# Design review: an antibody Fv against Sm D2

The target is small nuclear ribonucleoprotein Sm D2 from Fagaceae.

Target sequence: MEEDVVKNEEEEFNTGPLSVLMMSVKNNTQVLINCRNNKKLLGRVRAFDRHCNMVLENVREMWTEVPKTGKGKKKAHPVNKDRFISKMFLRGDSVIIVLRNPK

Starting Fv, numbered sequentially along each chain: VH: QVQLQQSGAELVKPGASVKISCKASGVDFVKQGTNWVKQRPGKGLEWIGQIIPLADFINYNGKFKGKATLTADKSSSTAYMQLSSLSSEDSAVYFCARRSDNLDIQGIAYWGQGTSVTVSS VL: DIQMTQTTSSLSASLGDRVTISCRASQDVYKLLNWYQQKPDGTVKLLIYYASKLLSGVPSRFSGSGSGTDYSLTISNLEQEDIATYFCQQDYGSRATFGGGTKLEIK

Here is the predicted structure of the unmutated complex.
């Protein structure tokens, strides 16, 4: 019973929709992840589970800010920012889209 | 073998624009950013910005926002930088550069040969 | 924004010498600090990444060290081909910031 469940899970990860993540783990390749908090993550998947919780490595986190310039009437222009994160945990419920290749 | 081949030197008049190209080979063009760096004669290196085509992401050094415009053509693996409203302060060598596709190597591993832009009246 | 300072702008040394080039960050960069060599012809190459990791093909006489805000590049047994300007660069913040450079000349 336990052995059959483990084998079924591995087969689903290799052939099902989570294969996008499994390919990153197996081939040590980058994916682009669009998150609910309007951040994009570019990195490789070290591990994941069936809920899309992930451990990511060598991540480029990208986002946009609108700086406050005090109490002026006009907003500043948006500024794109990024940072490097060597390793992080990502909750699966934050994931919107995972891309392997650009369109 | 990784190569970043830049377009040739430009001699231009004040107020004009130039567009510098950077063709990448031996890499997965869209997965790493193309960085642009300015170096005035006898001066240090100044980061202008980067474009990461996979992410549709461009960020600029605030000093160069409005001066530099970064674009990329995925089908030709070529990044471009346009410099507008040129003045003598824009006379410099401009480099394109990118990180390795080997994610274990950090830093900006590959550099183009540089493009000299001279603004004279 | 993170500022990178190389207080020594020019350095003279003899062949065979050991030289050390210093770089200070305005805040902790967590060893996300790289070193570049620019030859007199303008060619730029990465030498060291993550403070101390040597890029493949770089001679073993080059080494890097440091943590926090203080970093250094050391060249042992100086050779003629080491005539260049050396730049540090931080990779922690949103923009890549370079130090002002240290020009190395051989007497």
């Amino acid at each position: 019973m336990e052995e059959d469940v483990v084998k079924n899970e591995e087969e689903e990860f290799n052939t099902g929709p989570l294969s996008v993540l499994m390919m990153s783990v197996k081939n040590n390749t980058q994916v682009l992840i669009n998150c609910r908090n309007n951040k994009k993550l570019l990195g490789r998947v070290r591990a994941f589970d069936r809920h899309c919780n992930m451990v990511l490595e060598n991540v480029r986190e990208m986002w946009t800010e609108v700086p406050k310039t005090g109490k002026g009437k006009k907003k500043a222009h948006p500024v794109n920012k990024d940072r490097f994160i060597s390793k992080m945990f990502l909750r699966g419920d934050s994931v919107i889209i995972v891309l392997r290749n650009p369109k | 073998q990784v190569q970043l081949q830049q377009s040739g030197a430009e001699l231009v008049k004040p107020g004009a624009s130039v567009k510098i190209s950077c063709k990448a080979s031996g890499v997965d063009f869209v997965k790493q950013g193309t960085n642009w760096v300015k170096q005035r004669p006898g001066k240090g290196l100044e980061w202008i910005g980067q474009i990461i085509p996979l992410a549709d992401f461009i960020n600029y050094n605030g000093k160069f926002k409005g001066k530099a415009t970064l674009t990329a053509d995925k089908s030709s693996s070529t990044a471009y930088m346009q410099l507008s409203s040129l003045s003598s302060e824009d006379s410099a060598v401009y480099f394109c550069a990118r990180r390795s596709d080997n994610l274990d190597i950090q830093g900006i591993a590959y550099w183009g040969q540089g493009t000299s832009v001279t603004v004279s009246s | 924004d993170i500022q990178m300072t190389q207080t020594t702008s020019s350095l003279s040394a003899s062949l065979g010498d050991r030289v050390t080039i210093s770089c200070r960050a305005s805040q902790d960069v967590y060893k996300l600090l790289n070193w570049y060599q620019q030859k007199p012809d303008g060619t730029v190459k990465l030498l060291i990444y993550y403070a101390s990791k040597l890029l493949s093909g770089v001679p073993s006489r080059f080494s890097g060290s440091g943590s926090g805000t203080d970093y250094s590049l050391t060249i042992s047994n100086l050779e003629q081909e080491d005539i260049a300007t050396y730049f540090c660069q931080q990779d922690y913040g949103s923009r890549a910031t370079f130090g002002g450079g240290t020009k190395l000349e051989i007497k």

All structures and binding effects here are computational predictions, with no experimental measurements behind them.

## The heavy-chain loops and their light-chain neighbours

Design 1 makes the replacements heavy-chain L103→F in CDR-H3 and light-chain G93→N in CDR-L3. The leucine rests against target Q30 and R44 and hydrogen-bonds through its backbone to target N58, while the glycine grazes target D82. With this pair in place, the Fv is predicted to bind more loosely, so the starting design remains the current lead. The phenylalanine keeps only target Q30, the asparagine merely brushes target R60 and D82, and light-chain S94 loses target K81 and the D82 backbone. The ring may fit poorly, though the disturbed CDR-L3 could also be responsible.

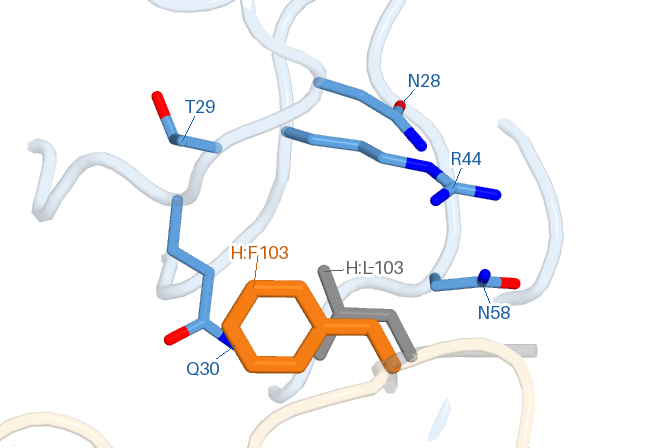
Heavy-chain L103→F beside target Q30, R44 and N58, with the old side chain gray, the new one orange and target residues blue. Throughout, dashed lines are the polar contacts of just the one model drawn; the text goes by what most predictions agree on, which may be fewer bonds.

Design 2 combines heavy-chain L54→F and F57→W in CDR-H2. The leucine touches target L32 and P102, and the phenylalanine lies on target M62, N80, K81 and D82. The computed result is a gain in binding, and this becomes the current lead. Heavy-chain F54 extends its reach to target Q30, V31, L42, L99, R100 and N101. Heavy-chain W57 adds target W63 and hydrogen-bonds to target D82, which loses its bonds to heavy-chain Q50 and light-chain S94. Fuller burial of the target's leucine patch is a plausible reason, although neither replacement is tested alone.

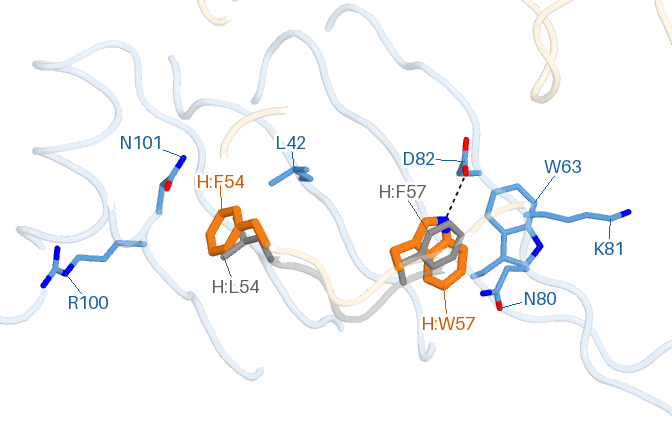
Heavy-chain L54→F and F57→W with target L42, W63, D82 and R100.

Design 3 tries heavy-chain Q50→Y, F54→S and W57→M. The glutamine has no stable partner, the phenylalanine covers the leucine patch, and the tryptophan lies across target M62, W63, N80 and K81. Versus the current lead, this is expected to be a much weaker binder. The complex cannot be modelled reliably, but removing both rings probably sacrifices much of the buried surface.

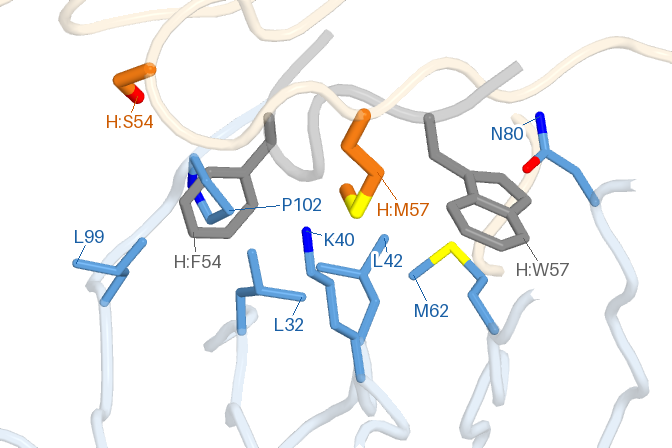
Heavy-chain W57→M and F54→S with target L32, L42, M62 and N80.

Design 4 introduces heavy-chain D28→E, N59→A, L103→P and D104→W. In that order, the old residues skim target N101 and K103, hydrogen-bond to target D82, contact target Q30 and N58, and form a salt bridge with target R44. Once these are made, modelled binding is looser. The tryptophan only grazes target N28 and R44, and the alanine trades its hydrogen bond for contact with target N80. The proline keeps just the backbone bond to target N58, and the glutamate stays peripheral. Heavy-chain W57 also stops bonding to target D82, so lost polar pairings may explain the decline.

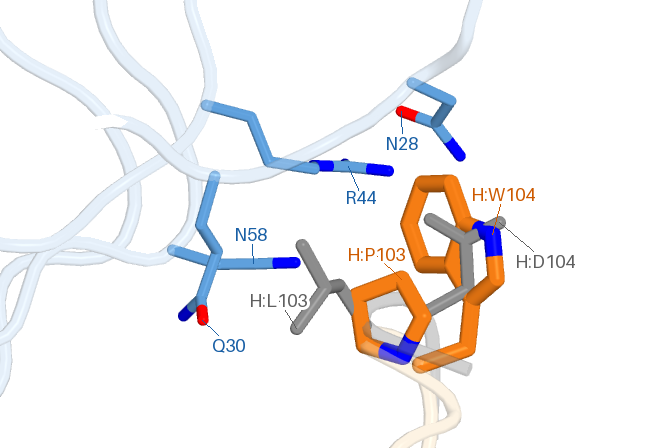
Heavy-chain L103→P and D104→W near target N28, Q30, R44 and N58.

Design 5 carries heavy-chain F54→L, W57→F, R99→D and L103→I. The two rings cover the leucine patch and the area around target M62, the arginine sits close to the like-charged target R60, and the leucine meets target Q30 and N58. The prediction is a large loss in binding relative to the current lead. No dependable pose emerges, so the contacts offer no explanation. Aspartate might seem a better neighbour for target R60, but any benefit is hidden in a design that also shrinks both CDR-H2 side chains.

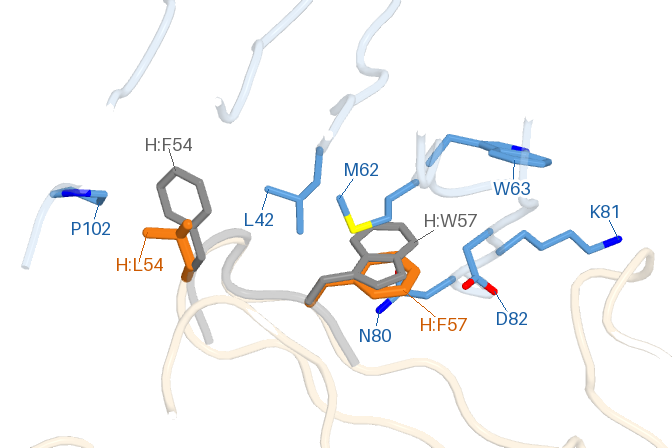
Heavy-chain W57→F and F54→L with target L42, M62, W63 and P102.

Design 6 pairs heavy-chain D28→Q with W57→V. The aspartate hardly reaches target N101 and K103, whereas the tryptophan spans target M62, W63, N80 and K81 and bonds to D82. This variant is predicted to be far weaker than the current lead, and its placement is uncertain. Valine is the likelier cause, being probably too short to span the two target strands beneath the ring.

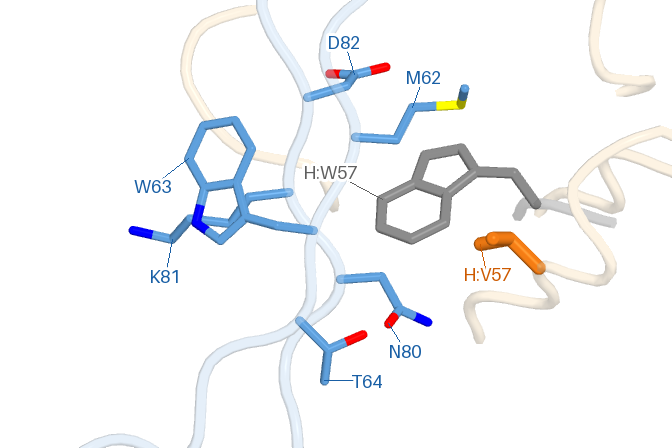
Heavy-chain W57→V against target M62, W63, N80, K81 and D82.

Design 7 makes heavy-chain D28→R, K31→Q, L103→V and D104→G. The first two residues lie at the fringe near target N101, the leucine contacts target Q30 and N58, and the last pairs with target R44. With these replacements, the Fv is modelled to bind less tightly. The arginine brushes target T29, the glutamine settles on target Q30 and N101, and the valine meets target R44. However, the backbone bond to target N58 and the salt bridge are gone, which probably outweighs the added packing.

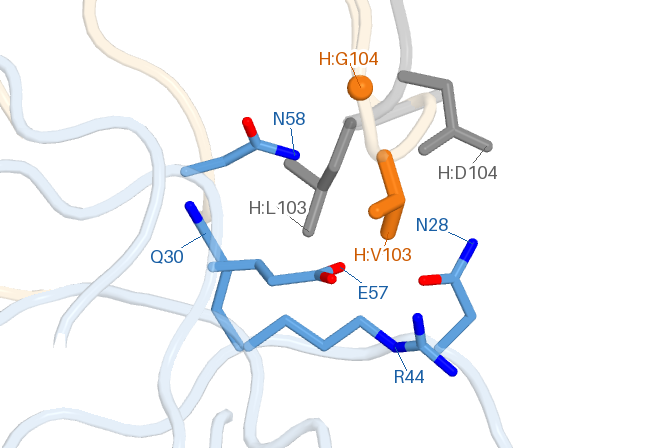
Heavy-chain L103→V and D104→G near target Q30, R44 and N58.

Design 8 combines heavy-chain F54→L and Q106→R with light-chain S94→L. The phenylalanine covers the leucine patch, while the glutamine and serine lightly touch target F84 and D82, respectively. Computed binding falls far below that of the current lead. Heavy-chain R106 and light-chain L94 sit more closely against those same partners, but heavy-chain L54 retains only target N101. Uncovering the hydrophobic patch is the likely main cost.

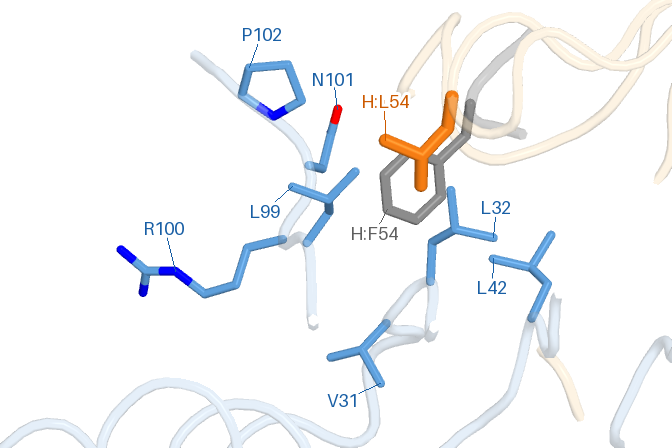
Heavy-chain F54→L with target L32, L42, L99, N101 and P102.

## The light-chain loops and the strand around target F84

Design 9 brings together heavy-chain L103→I and light-chain Y30→K and L32→V. The heavy-chain leucine contacts target Q30 and N58, and neither light-chain residue has a steady partner in the current lead. The variant is predicted to be the stronger binder and becomes the current lead. The isoleucine adds target N28 and R44 while keeping the backbone bond, the valine meets target F84, and the lysine stays free. Light-chain D91 gains a salt bridge and a backbone hydrogen bond with target R60, and heavy-chain Q32 bonds to target Q30, though heavy-chain W57 loses its bond to target D82. Both chains appear better seated, and no single replacement can take the credit.

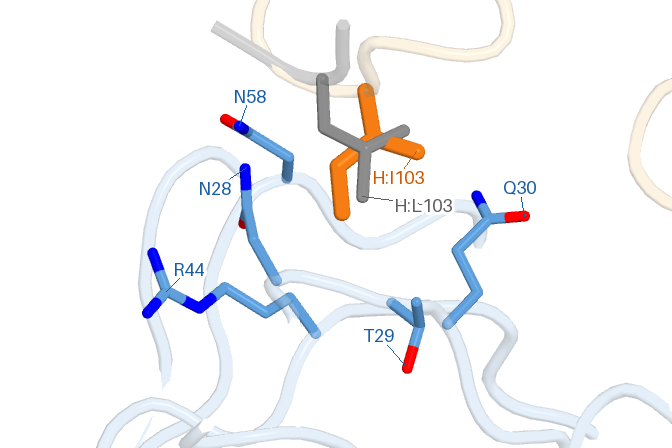
Heavy-chain L103→I beside target N28, Q30, R44 and N58.

Design 10 tests heavy-chain V30→T and light-chain S94→L. The valine skims target N101, while the serine touches target K81 and hydrogen-bonds to the backbone of target D82. After the change, predicted binding is looser. The threonine bonds to target N101 and the leucine lies on target W63 and K81, but the serine's hydrogen bonds vanish. So do the backbone bonds from light-chain D91 and Y92 to target R60 and the bond from heavy-chain Q32 to target Q30. Nonpolar contact seems a poor substitute for this polar network.

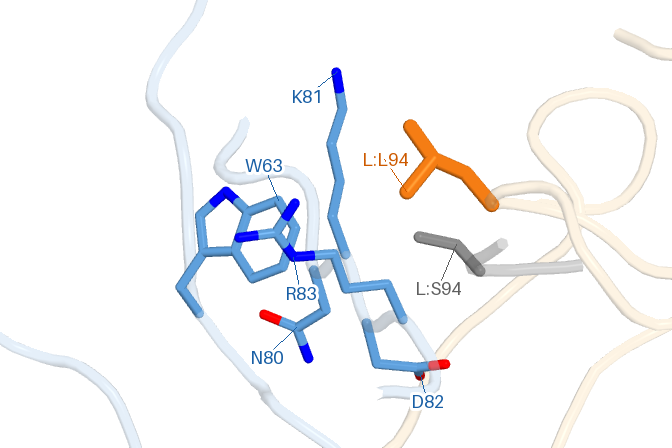
Light-chain S94→L near target W63, K81 and D82.

Design 11 makes heavy-chain P53→V, W57→F and I108→L, plus light-chain S94→K. The proline and isoleucine have no lasting target contact, the tryptophan covers target M62, W63, N80 and K81, and the serine holds target K81 and D82. The modelled result is a gain in binding, making this the current lead.

The lysine forms a salt bridge with target E65, lies along W63 and K81, and preserves the backbone pairing with D82. The phenylalanine exchanges target W63 for D82, and the other two new residues stay off the target. Heavy-chain Q50 regains its bond to target D82 and light-chain Y50 reaches target S86, while some contacts lapse, including that of heavy-chain K65 with target P78. Lysine plausibly helps by offering both a long nonpolar stem and a matching charge, but its effect is not isolated.

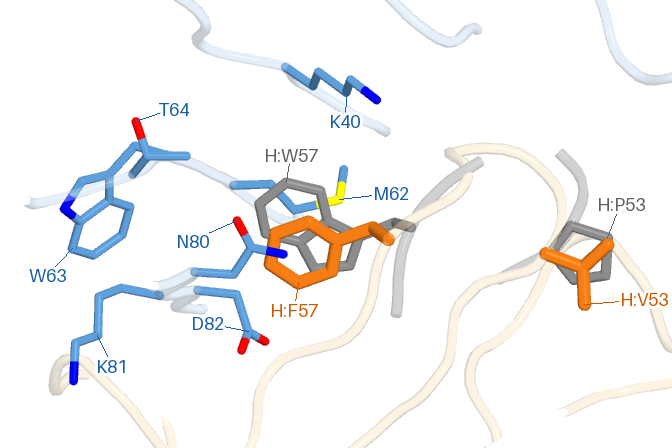
Heavy-chain W57→F and P53→V with target K40, M62, W63, N80 and D82.

## The leucine patch and the surface around target R60 and M62

Design 12 combines heavy-chain F54→L with light-chain V32→H, S52→N and D91→S. The phenylalanine covers target L32, L42, L99, R100 and P102, the valine touches target F84, and the serine is unengaged. The aspartate bridges to target R60 and pairs backbones with target F84. Against the current lead, this is expected to be a much weaker binder. The leucine keeps only target L32 and P102, and light-chain S91 loses both of the aspartate's bonds. The histidine still touches target F84, and the asparagine remains unengaged. Weakening a hydrophobic anchor and a polar one together probably accounts for the size of the drop.

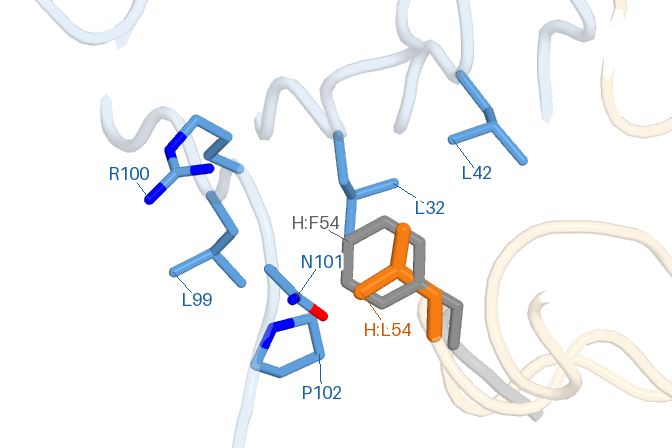
Heavy-chain F54→L among target L32, L42, L99, R100 and P102.

Design 13 introduces heavy-chain K31→T, Q32→N and A55→E. The lysine rests on target N101 and the glutamine bonds to target Q30. The alanine nestles against target L32 and M62, with a backbone bond to target K40. So altered, the Fv is predicted to bind far more loosely, with no trustworthy pose. Glutamate may be too large and too charged for the alanine's nonpolar niche, although the shorter CDR-H1 side chains could contribute.

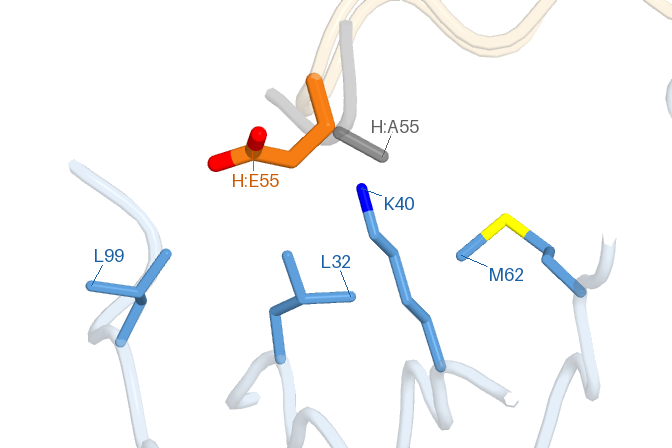
Heavy-chain A55→E beside target L32, K40, M62 and L99.

Design 14 carries heavy-chain R99→Y and light-chain D91→N and Y92→M. The arginine lies on target F84, the aspartate engages target R60 and F84, and the light-chain tyrosine brushes target R83 and F84. The computed outcome is a large loss of binding. The asparagine offers target R60 only a hydrogen bond and loses the backbone pairing. Heavy-chain Y99 leaves target F84, the methionine remains marginal, and light-chain K94 loses its packing against target E65. This suggests that the charge pair with target R60, the cover over F84, or both are important.

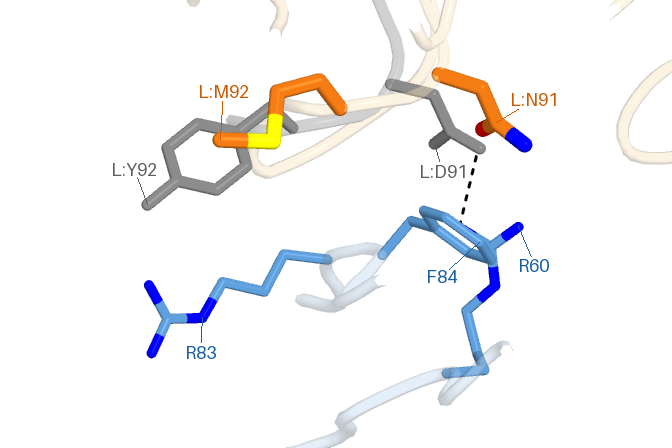
Light-chain D91→N and Y92→M with target R60, R83 and F84.

Design 15 makes heavy-chain A55→E and F57→Q with light-chain Y50→S and G93→K. The alanine and phenylalanine both contact target M62, the tyrosine covers target F84 and S86, and the glycine grazes target D82 and R83. Versus the current lead, the variant is modelled as far weaker. Its contacts cannot be assigned with confidence, but placing polar side chains at these packing positions is a likely cause.

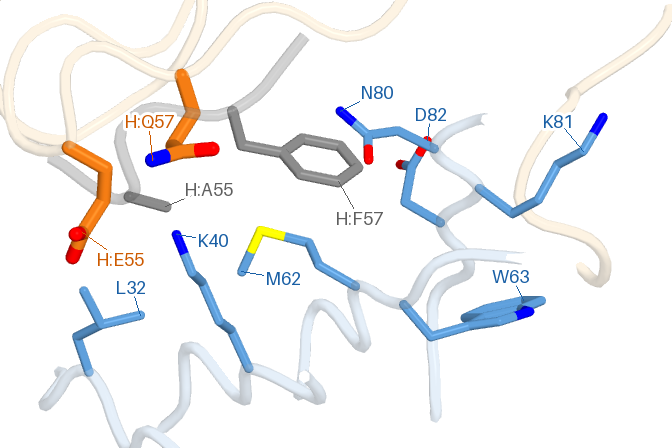
Heavy-chain A55→E and F57→Q, laid onto the earlier design's pose, with target L32, K40, M62 and N80.

Design 16 pairs heavy-chain F54→L with I58→T. The phenylalanine covers the leucine patch, and the isoleucine bonds through its backbone to target N80. With both in place, the Fv is predicted to bind more loosely. The threonine preserves the backbone bond, whereas the leucine gives up target L42, L99 and R100. That points to the missing ring, although heavy-chain N59 also loses target K81 and an effect of the threonine cannot be excluded.

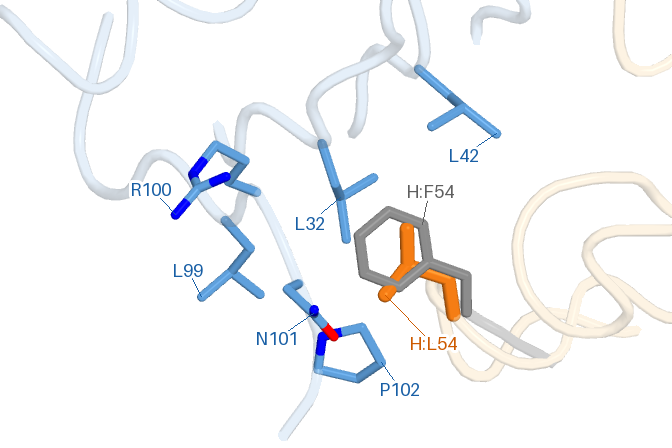
Heavy-chain F54→L facing target L32, L42, L99 and R100.

## The whole interface

Design 11 is the best overall, with a confidently modelled interface and far better predicted binding than the start. It carries heavy-chain P53→V, L54→F, L103→I and I108→L, and light-chain Y30→K, L32→V and S94→K. Heavy-chain position 57 is back to its original phenylalanine.

Final Fv: VH: QVQLQQSGAELVKPGASVKISCKASGVDFVKQGTNWVKQRPGKGLEWIGQIIVFADFINYNGKFKGKATLTADKSSSTAYMQLSSLSSEDSAVYFCARRSDNIDIQGLAYWGQGTSVTVSS VL: DIQMTQTTSSLSASLGDRVTISCRASQDVKKVLNWYQQKPDGTVKLLIYYASKLLSGVPSRFSGSGSGTDYSLTISNLEQEDIATYFCQQDYGKRATFGGGTKLEIK

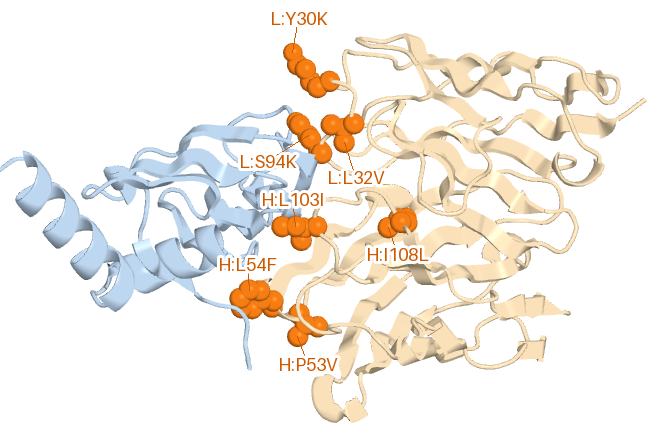
The final complex, with the target pale blue, the binder pale orange and side chains that differ from the start shown as orange spheres.

The predictions favor a hydrophobic centre in CDR-H2. This means phenylalanine at heavy-chain 54 over target L32, L42 and L99, a small alanine at heavy-chain 55, and phenylalanine or tryptophan at heavy-chain 57 over target M62, N80 and K81. In CDR-H3 they favor heavy-chain I103 against target Q30 and R44, with its backbone bond to target N58 intact. Target F84 is covered in the preferred model by heavy-chain R99 and Q106 and light-chain V32 and Y50.

Around this packing, they favor complementary charges: light-chain D91 for target R60, light-chain K94 for target E65, and heavy-chain D104, which pairs with target R44 in earlier leads. The backbone bonds from CDR-L3 to target D82 and F84 also appear worth preserving.

Because every design changes several residues, these preferences are inferences. Within that limit, the predictions argue against a smaller residue at heavy-chain 54, glutamate at heavy-chain 55, a nonaromatic residue at heavy-chain 57, leucine at light-chain 94, and removal of the negative charge at light-chain 91 or heavy-chain 104.